# Designing a nanobody against a MoaD/ThiS family protein, one substitution at a time

The target is a MoaD/ThiS family protein from a Thorarchaeota archaeon, possibly one domain of a longer chain. Proteins of this family are small, ubiquitin-like sulfur carriers.

Target sequence: MRVQVKLYATLREYAAPDNEIGASFEVQLIGNALEDLFKQLGFGMERAKIVMINGGSVVDLSTQLNEDDLVLIFPPVGGGVV

The site combines a greasy strand surface (Y8, I50, M52, L70, L72, F74) with the lysines K6 and K49. Around it lie loops containing A9, I21, G22, N54 and G55, and a flexible-looking, glycine-rich tail from P75 to G80.

The binder is a nanobody, a single antibody domain that reaches its target mainly through three loops, CDR1 to CDR3. Its residues are numbered by simple counting along the chain.

Starting binder: EVKLVESGGGLVQPGGSLRLSCAASGSISSFVAVGWYRQTPGKQRDLVADILPYDNLVYGDSVKGRFTISRDNTKNTVYLQMNSLKPEDTAVYYCYGHKVYGPAYWGQGTQVTVSS

Predicted structure:
């Protein structure tokens, strides 16, 4: 399935190579869970403090994704000691 | 439509301090991220500081302990206090913000030059 992802702050190193700051990029997701997205992006769940799907905050990494969902991922406070 | 305007840049000696301001034409409380990036000629824009949801603050590694980001929602203004400035902090500093949907909003940039 296809989802749209925005990565913030220090997580932008995992974005598509030419992704502009503040722009979404497309991920062709294998699987259907938020956890599967993290695996495919190449960083662990400890690097993501806050996740929003279509403007709604999410607390459960087993959350199911749908085609064309917009997923915002924010890193831990203070540059990553978590 | 929100417009961002930076001010407070200039020439400063090494070890000096500057405070940048970013005035928004609308409410900054609607942004999921507001902050500062900087750019030197021939390089990409680098993260300086970011205010993320629930007032979570993130800094670039090279500025931790020297720079402090803050905001005043009643004035729709974002601040960057820059202390212990070094020549390598010389750059154009851009205020930015973005909402869940749509593109980022960028200011015009303000030049900071750290030189004796």
């Amino acid at each position: 399935m296809r989802v749209q992802v925005k990565l913030y702050a220090t997580l932008r190193e995992y974005a598509a190579p030419d992704n502009e700051i503040g722009a979404s990029f497309e991920v062709q997701l294998i699987g259907n869970a938020l956890e599967d997205l993290f695996k495919q992006l190449g960083f662990g769940m400890e690097r993501a403090k806050i996740v929003m799907i279509n403007g709604g905050s999410v607390v459960d990494l087993s959350t199911q994704l749908n085609e064309d969902d917009l997923v915002l991922i924010f890193p831990p406070v203070g540059g990553g000691v978590v | 439509e929100v417009k961002l305007v930076e001010s407070g840049g200039g020439l400063v000696q090494p070890g000096g301090s500057l405070r940048l301001s970013c005035a928004a034409s609308g409410s900054i409380s609607s942004f999921v991220a507001v902050g500062w990036y900087r750019q030197t000629p021939g390089k990409q824009r680098d993260l300086v500081a970011d205010i993320l949801p629930y007032d979570n603050l993130v800094y670039g590694d090279s500025v931790k302990g020297r720079f402090t980001i803050s905001r005043d929602n009643t004035k729709n203004t974002v601040y960057l206090q820059m202390n212990s400035l070094k020549p390598e902090d010389t750059a154009v500093y851009y205020c930015y913000g973005h909402k869940v949907y749509g593109p980022a909003y960028w200011g015009q940039g303000t030049q900071v030059t750290v030189s004796s």

In the starting model, CDR1 and CDR2 cover much of the greasy surface, while CDR3 runs alongside K6, Y8 and the N54–G55 loop. Everything below, structures and binding outcomes alike, was computed, and none of it has been tested at the bench. Each candidate was compared with the running best, which changed only when a candidate was predicted to beat it.

## N56Q/A104Y

This candidate changed two loops. In CDR2, N56 packed against the target's V77 and became glutamine. In CDR3, A104 made only marginal contact with I21 and G22 and became tyrosine.

The affinity flag for N56Q/A104Y was down: binding was predicted to be weaker, and the start remained the running best. The model offered no trustworthy pose, so the new contacts can't be read. One possible reason is size, since both new side chains are larger than the old ones, but the pair can't be separated.

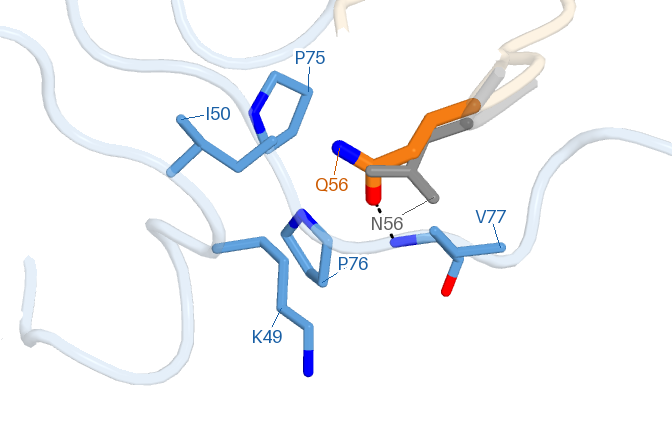
Close-up of N56Q near the target's K49, I50, P75, P76 and V77, with the old side chain gray, the new one orange and target residues blue. Only one of the repeated predictions is pictured each time, with dashes for its possible hydrogen bonds; the description keeps to bonds found in a majority of the models.

## D50Y/L57A

Both substitutions fell in CDR2. D50 sat at the edge of the interface, just reaching A9, and became tyrosine. L57 paired backbone to backbone with G78 in the target's tail through a hydrogen bond, and became alanine.

Predicted affinity for the D50Y/L57A variant went down by a large margin, and the start was kept. With no reliable pose, it is unclear whether the G78 hydrogen bond survived. D50Y swaps a small, charged residue for a bulky aromatic one, which may have been hard to fit, though L57A could equally be involved.

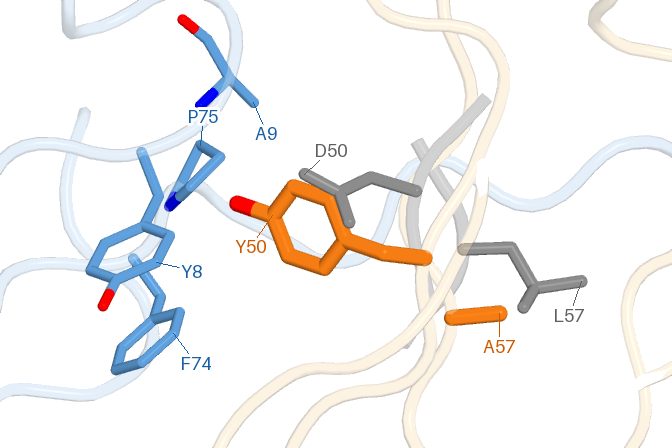
Close-up of D50Y and L57A, with the target's Y8, A9, F74 and P75.

## V32G/P53S

These two positions sat over the greasy strands. V32 in CDR1 packed on Y8 and F74, and became glycine. P53 in CDR2 packed on I50, M52 and F74, and became serine.

In the binder, V32G/P53S was predicted to weaken binding to the target severely, so the running best did not move. No dependable pose came back. The likely reason is lost hydrophobic surface: glycine has no side chain, and serine is small and polar.

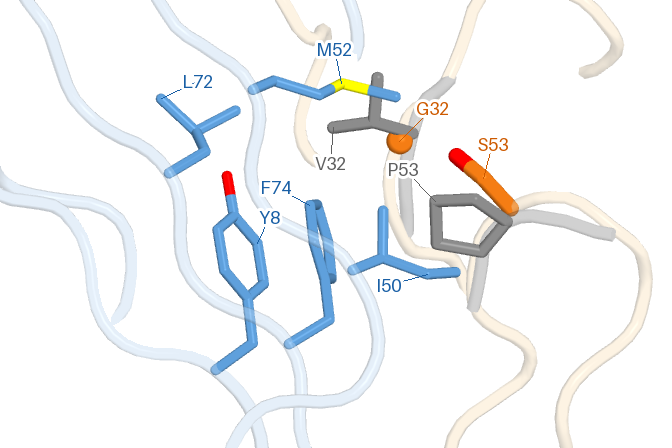
Close-up of P53S and V32G, with the variant laid onto the earlier design's pose, near the target's Y8, I50, M52, L72 and F74.

## L52I/N56F

Here CDR2 changed twice more. L52, which packed on F74 and P75, became isoleucine. N56, which packed on V77, became phenylalanine.

In our computational screen, L52I/N56F was predicted to leave binding about unchanged, and the start stayed in place. I52 packed on I50 and F74, while F56 spread over K49, I50 and V77. Meanwhile, P53 lost its packing on M52. The new aromatic contacts may simply have been offset by what was lost nearby.

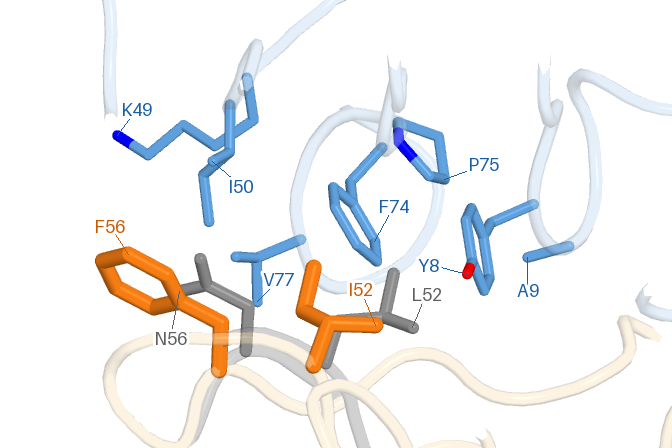
Close-up of L52I and N56F, with the target's Y8, A9, K49, I50, F74, P75 and V77.

## A33L/G102W

A33 in CDR1 packed on Y8 and became leucine. G102 in CDR3 used its backbone to hydrogen-bond K6 and became tryptophan.

The affinity flag for A33L/G102W was sharply down, a large predicted loss, and the start was retained. The variant's pose could not be trusted. Both substitutions add bulk where the starting residue was tiny, so crowding is a reasonable inference, without saying which one mattered more.

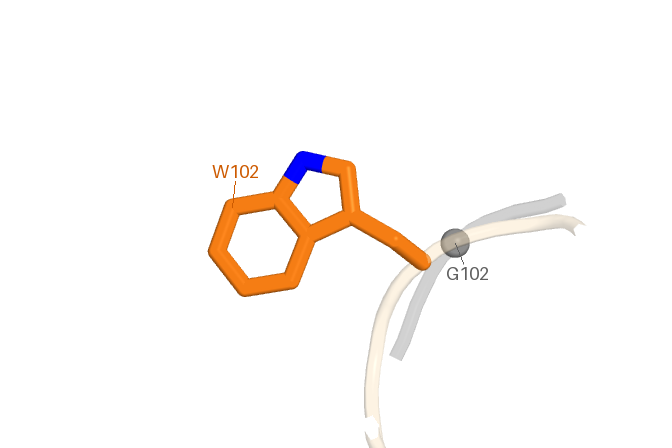
Close-up of G102W, with no target residue close enough to be drawn.

## V100I

This single substitution lengthened a CDR3 side chain slightly. V100 packed on G55 and L72, and its backbone hydrogen-bonded K6.

Predicted affinity for the V100I variant stayed about the same, and V100 was kept. I100 reproduced every one of those contacts. Valine and isoleucine are both greasy and similar in shape, which fits the flat result.

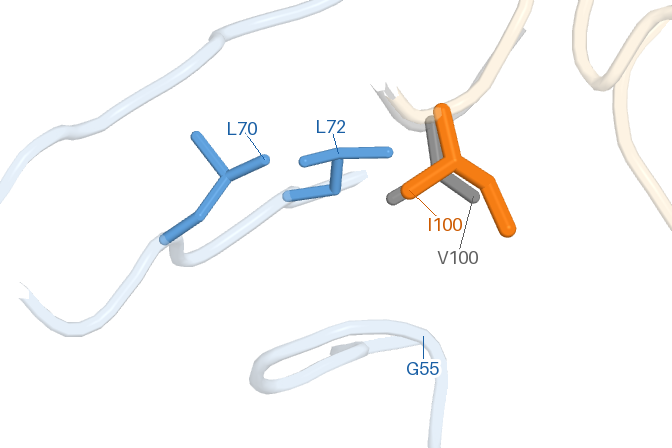
Close-up of V100I beside the target's G55, L70 and L72.

## H98F/V100A

H98 in CDR3 hydrogen-bonded Y8 and packed on Y8 and G22. It became phenylalanine, while V100, with the contacts just described, became alanine.

In the binder, H98F/V100A was predicted to weaken binding to the target, and the start carried on. The pose was too uncertain to interpret. Phenylalanine's side chain cannot form a hydrogen bond like the one to Y8, and alanine offers less greasy surface than valine. Either change could have contributed.

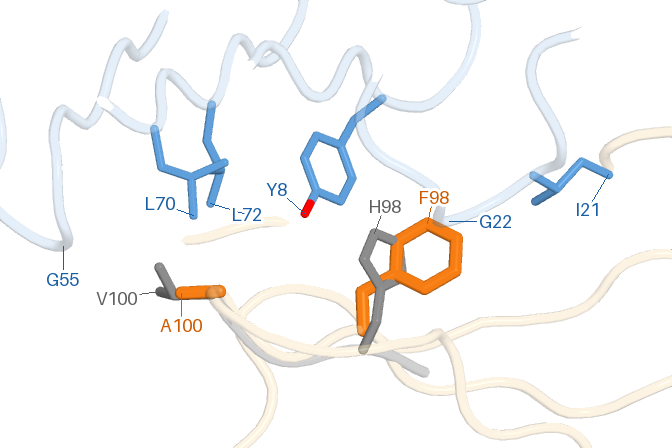
Close-up of H98F and V100A, with the target's Y8, I21, G22, G55, L70 and L72.

## H98S

This candidate changed H98 alone, replacing the histidine that bonded to Y8 and packed on Y8 and G22 with a much smaller serine.

In our computational screen, H98S was predicted to strengthen binding by a large margin, and it became the new running best. S98 kept the hydrogen bond to Y8 and some packing on it, but lost G22. Next door, K99 gained a backbone hydrogen bond to K6. A plausible reading is that a small polar residue keeps the useful bond with less bulk.

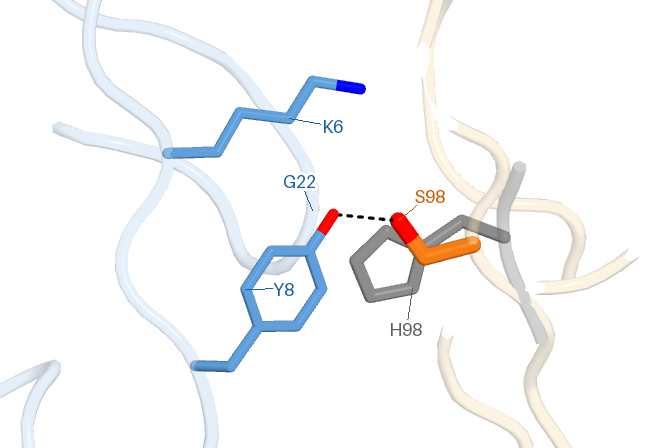
Close-up of H98S beside the target's K6, Y8 and G22.

## Y96R/G102Q

Built on S98, this candidate changed both ends of CDR3's contact stretch. Y96, which only grazed I21, became arginine. G102, whose backbone hydrogen-bonded K6, became glutamine.

The affinity flag for Y96R/G102Q was strongly down, with a large predicted loss, and the H98S design stayed as the running best. No usable pose emerged. Arginine puts a positive charge near greasy I21, and glutamine adds a side chain where glycine had none, so either could be at fault.

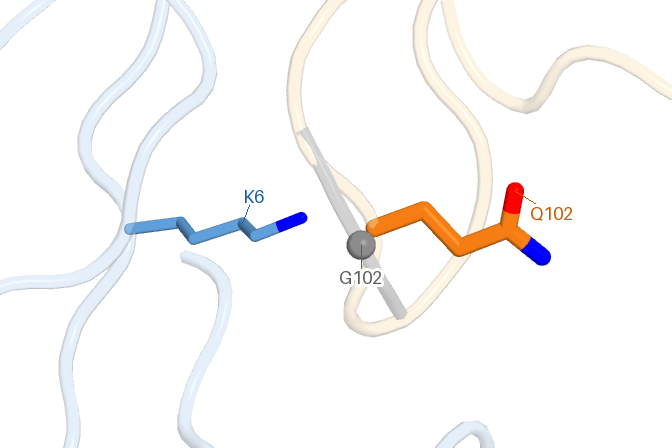
Close-up of G102Q near the target's K6, with the variant laid onto the earlier design's pose.

## L57F

L57 in CDR2, still hydrogen-bonded backbone to backbone with G78, became phenylalanine on its own.

Predicted affinity for the L57F variant stayed about the same, so L57 remained. F57 made only slight contact with V77 and G78, and the backbone hydrogen bond no longer appeared. The contacts alone would suggest a loss, and they don't explain why none was predicted.

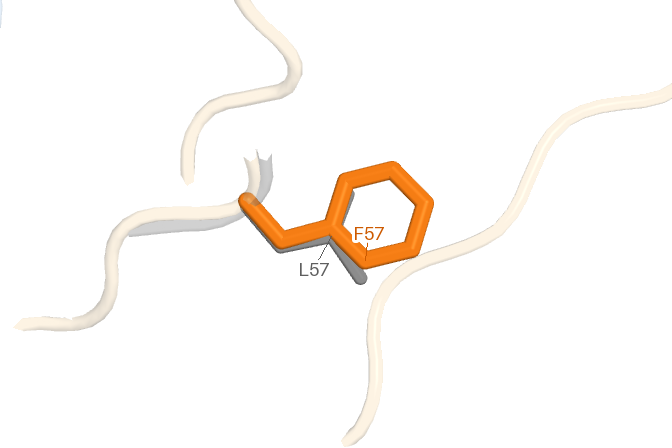
Close-up of L57F, with no target residue close enough to be drawn.

## A33Y/Y96L

A33, packed on Y8, became tyrosine, and Y96, at the margin near I21, became leucine.

In the binder, A33Y/Y96L was predicted to weaken binding to the target by a large margin, and the H98S design was kept. Y33 packed on Y8 and F74, and P53 picked up I50, but V32 lost Y8. L96 touched I21 no more firmly than before. The added contacts don't account for the drop.

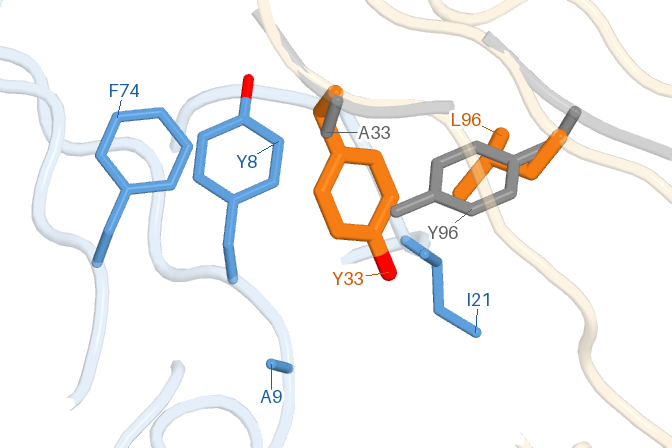
Close-up of A33Y and Y96L, with the target's Y8, A9, I21 and F74.

## A33Y

The same CDR1 substitution was also tried alone, again replacing the small alanine that packed on Y8.

In our computational screen, A33Y was predicted to weaken binding greatly, so A33 stayed. This happened even though Y33 packed on Y8 and F74 and hydrogen-bonded the backbone of A9, with P53 gaining I50 and Y101 gaining N54. V32 again lost Y8. Tyrosine's bulk may carry a cost that a contact list doesn't show. The substitution is damaging by itself in the predictions, whatever Y96L added.

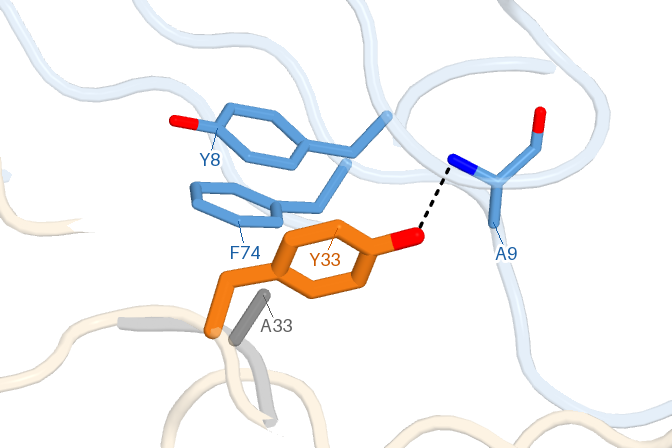
Close-up of A33Y beside the target's Y8, A9 and F74.

## K99Y/Y101N

Two CDR3 neighbors changed here. K99, whose backbone hydrogen-bonded K6, became tyrosine. Y101, which packed on L70, became asparagine.

The affinity flag for K99Y/Y101N was flat, with about the same predicted binding, and the running best was unchanged. Y99 kept the backbone bond to K6, as it could without help from its side chain. N101 had only faint contact with K6 and L70, so Y101's packing may matter little, unless K99Y compensated.

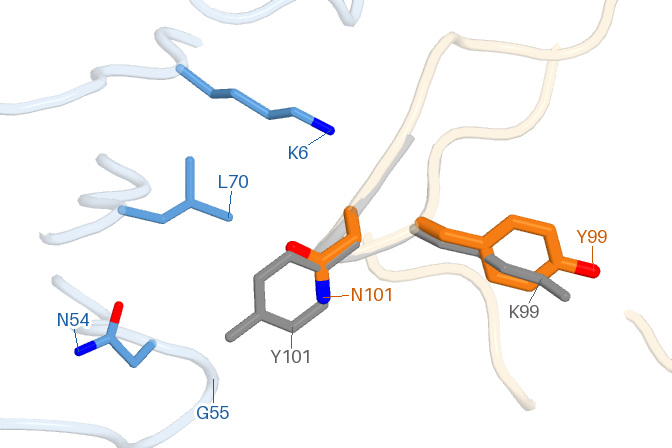
Close-up of Y101N and K99Y, with the target's K6, N54, G55 and L70.

## A33V

This candidate tried a modest enlargement at A33, from alanine to valine, at the spot facing Y8.

Predicted affinity for the A33V variant stayed about the same, and alanine was kept. V33 packed on Y8 and F74, and Y96 gained I21 and G22, while V32 lost Y8. Valine is far smaller than tyrosine, which may be why it was tolerated.

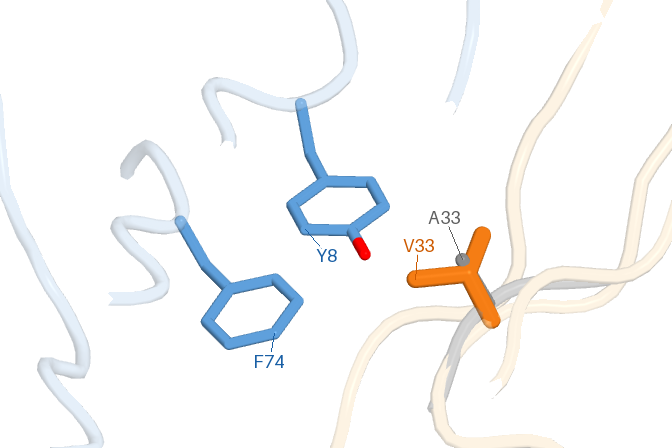
Close-up of A33V beside the target's Y8 and F74.

## V100S/Y101P

V100, packed on G55 with its backbone bonded to K6, became serine. Y101, packed on L70, became proline.

In the binder, V100S/Y101P was predicted to weaken binding to the target, and the H98S design held its place. S100 packed on L72 but lost the K6 bond and G55, while P101 only brushed L70. A104 gained G22. Serine's polarity suits this greasy spot less well than valine, though proline's rigidity may also have played a part.

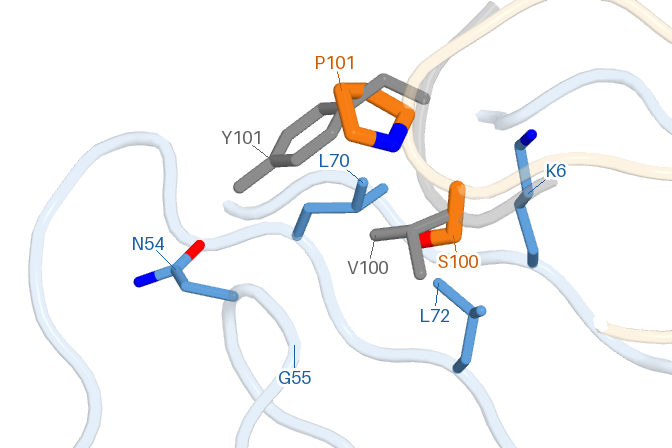
Close-up of V100S and Y101P, with the target's K6, N54, G55, L70 and L72.

## Y96W/S98N

Y96, still marginal at I21, became tryptophan. S98, hydrogen-bonded to Y8 and packed on it, became asparagine.

In our computational screen, Y96W/S98N was predicted to strengthen binding, and both substitutions were carried forward. W96 packed on Y8, I21 and G22. N98 hydrogen-bonded K6, Y8 and the backbone of G22, and packed on Y8 and G22. Elsewhere, V32 gained L72, L52 gained Y8 and Y101 gained N54. A larger aromatic surface and a more versatile polar group probably both helped, but their shares are unknown.

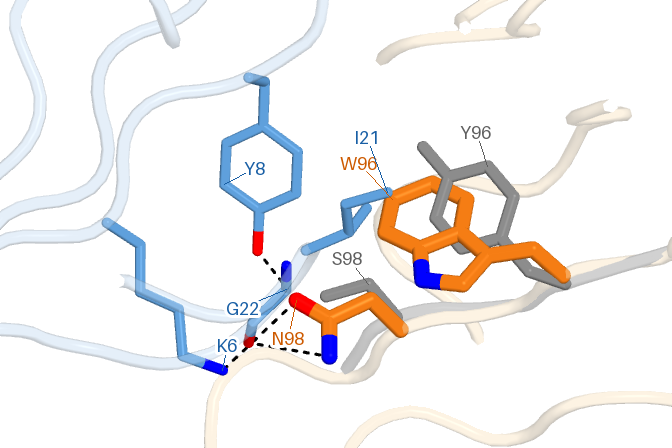
Close-up of S98N and Y96W, with the target's K6, Y8, I21 and G22.

## V32G/N98S

V32, now packed on Y8, M52, L72 and F74, became glycine. N98, with the bonds just described, went back to serine.

The affinity flag for V32G/N98S was steeply down, a large predicted loss, and the Y96W/S98N design stayed. G32 scarcely reached F74, and S98 kept only its bond to and packing on Y8. V100 lost G55, while A104 gained G22. Losing valine's greasy side chain is a likely contributor, alongside asparagine's lost bonds.

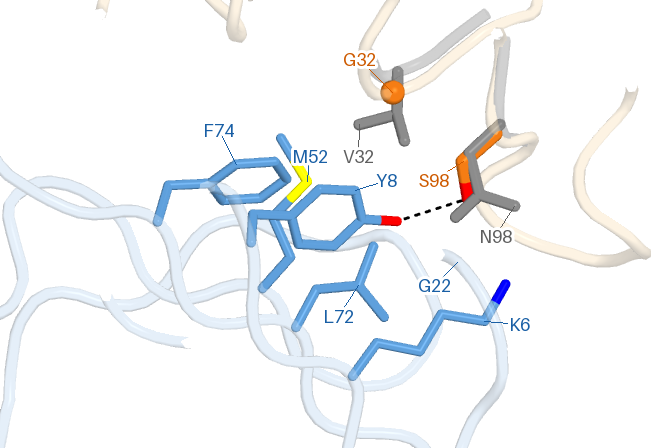
Close-up of N98S and V32G, with the target's K6, Y8, G22, M52, L72 and F74.

## V34I/K99R

V34 in CDR1 had no steady contact with the target and became isoleucine. K99, bonded to K6 through its backbone, became arginine.

Predicted affinity for the V34I/K99R variant went up, and both substitutions joined the running best. I34 still made no steady target contact, and R99 kept the same backbone bond. K64 gained packing on G79, while V32 lost L72 and L52 lost Y8. These contacts don't clearly explain the gain.

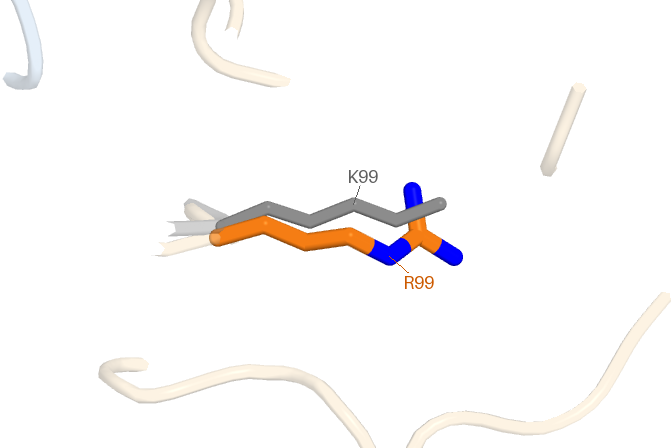
Close-up of K99R, with no target residue close enough to be drawn.

## L52H/W96P

L52, packed on F74 and P75, became histidine. W96, packed on Y8, I21 and G22, became proline.

In the binder, L52H/W96P was predicted to weaken binding to the target, so neither was adopted. H52 still packed on F74 and P75, but P96 had no steady target contact. V32 gained M52, P53 lost it, and V100 lost L72. Losing tryptophan's broad aromatic surface is a likely factor, though L52H can't be excluded.

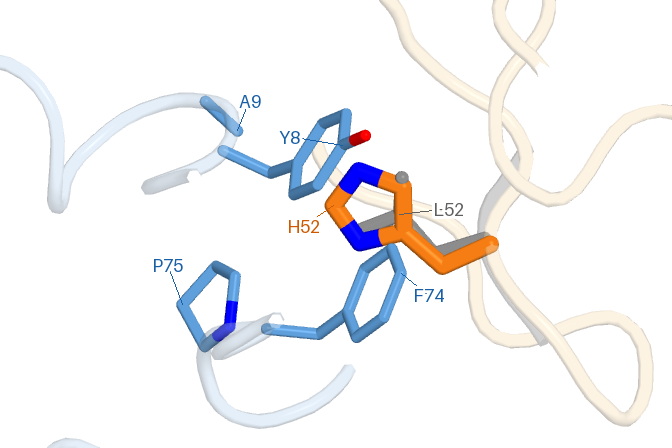
Close-up of L52H, with the target's Y8, A9, F74 and P75.

## The overall best, and what this target wants

The overall best was the V34I/K99R candidate. It differs from the start by V34I, Y96W, H98N and K99R, and its binding is predicted to be far stronger.

Final binder: EVKLVESGGGLVQPGGSLRLSCAASGSISSFVAIGWYRQTPGKQRDLVADILPYDNLVYGDSVKGRFTISRDNTKNTVYLQMNSLKPEDTAVYYCWGNRVYGPAYWGQGTQVTVSS

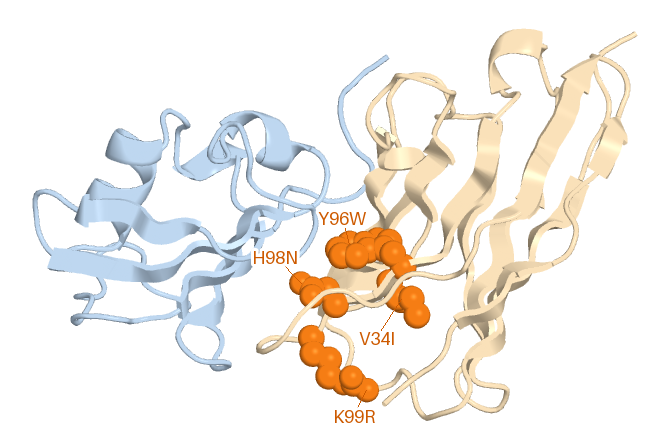
The whole final complex, with the target pale blue, the binder pale orange and the side chains that differ from the start shown as orange spheres.

The predictions favor a greasy footing on the strands. V32 and P53 pack on F74, with P53 also on M52, and both candidates that put glycine at 32 fell far, though each carried a second change. Position 33 favors something small: alanine and valine scored alike, while tyrosine alone was very costly.

In CDR3, the clearest single result is at 98, where serine far outdid histidine. Asparagine looks better still, with bonds to K6, Y8 and G22, but it arrived together with W96. That tryptophan appears to suit the Y8, I21 and G22 surface, whereas arginine and proline there came in losing pairs. Position 100 favors a branched, greasy side chain, valine or isoleucine. Glycine at 102 looks worth keeping, since both replacements were in candidates that fell far.

Other positions seem more forgiving. Phenylalanine at 57 was neutral, and so were the pairs L52I/N56F and K99Y/Y101N. For this target, then, the predictions favor greasy contacts over the strands, a compact polar residue facing Y8, and a broad aromatic beside I21. They advise against bulk at 33 and, less certainly, at 102.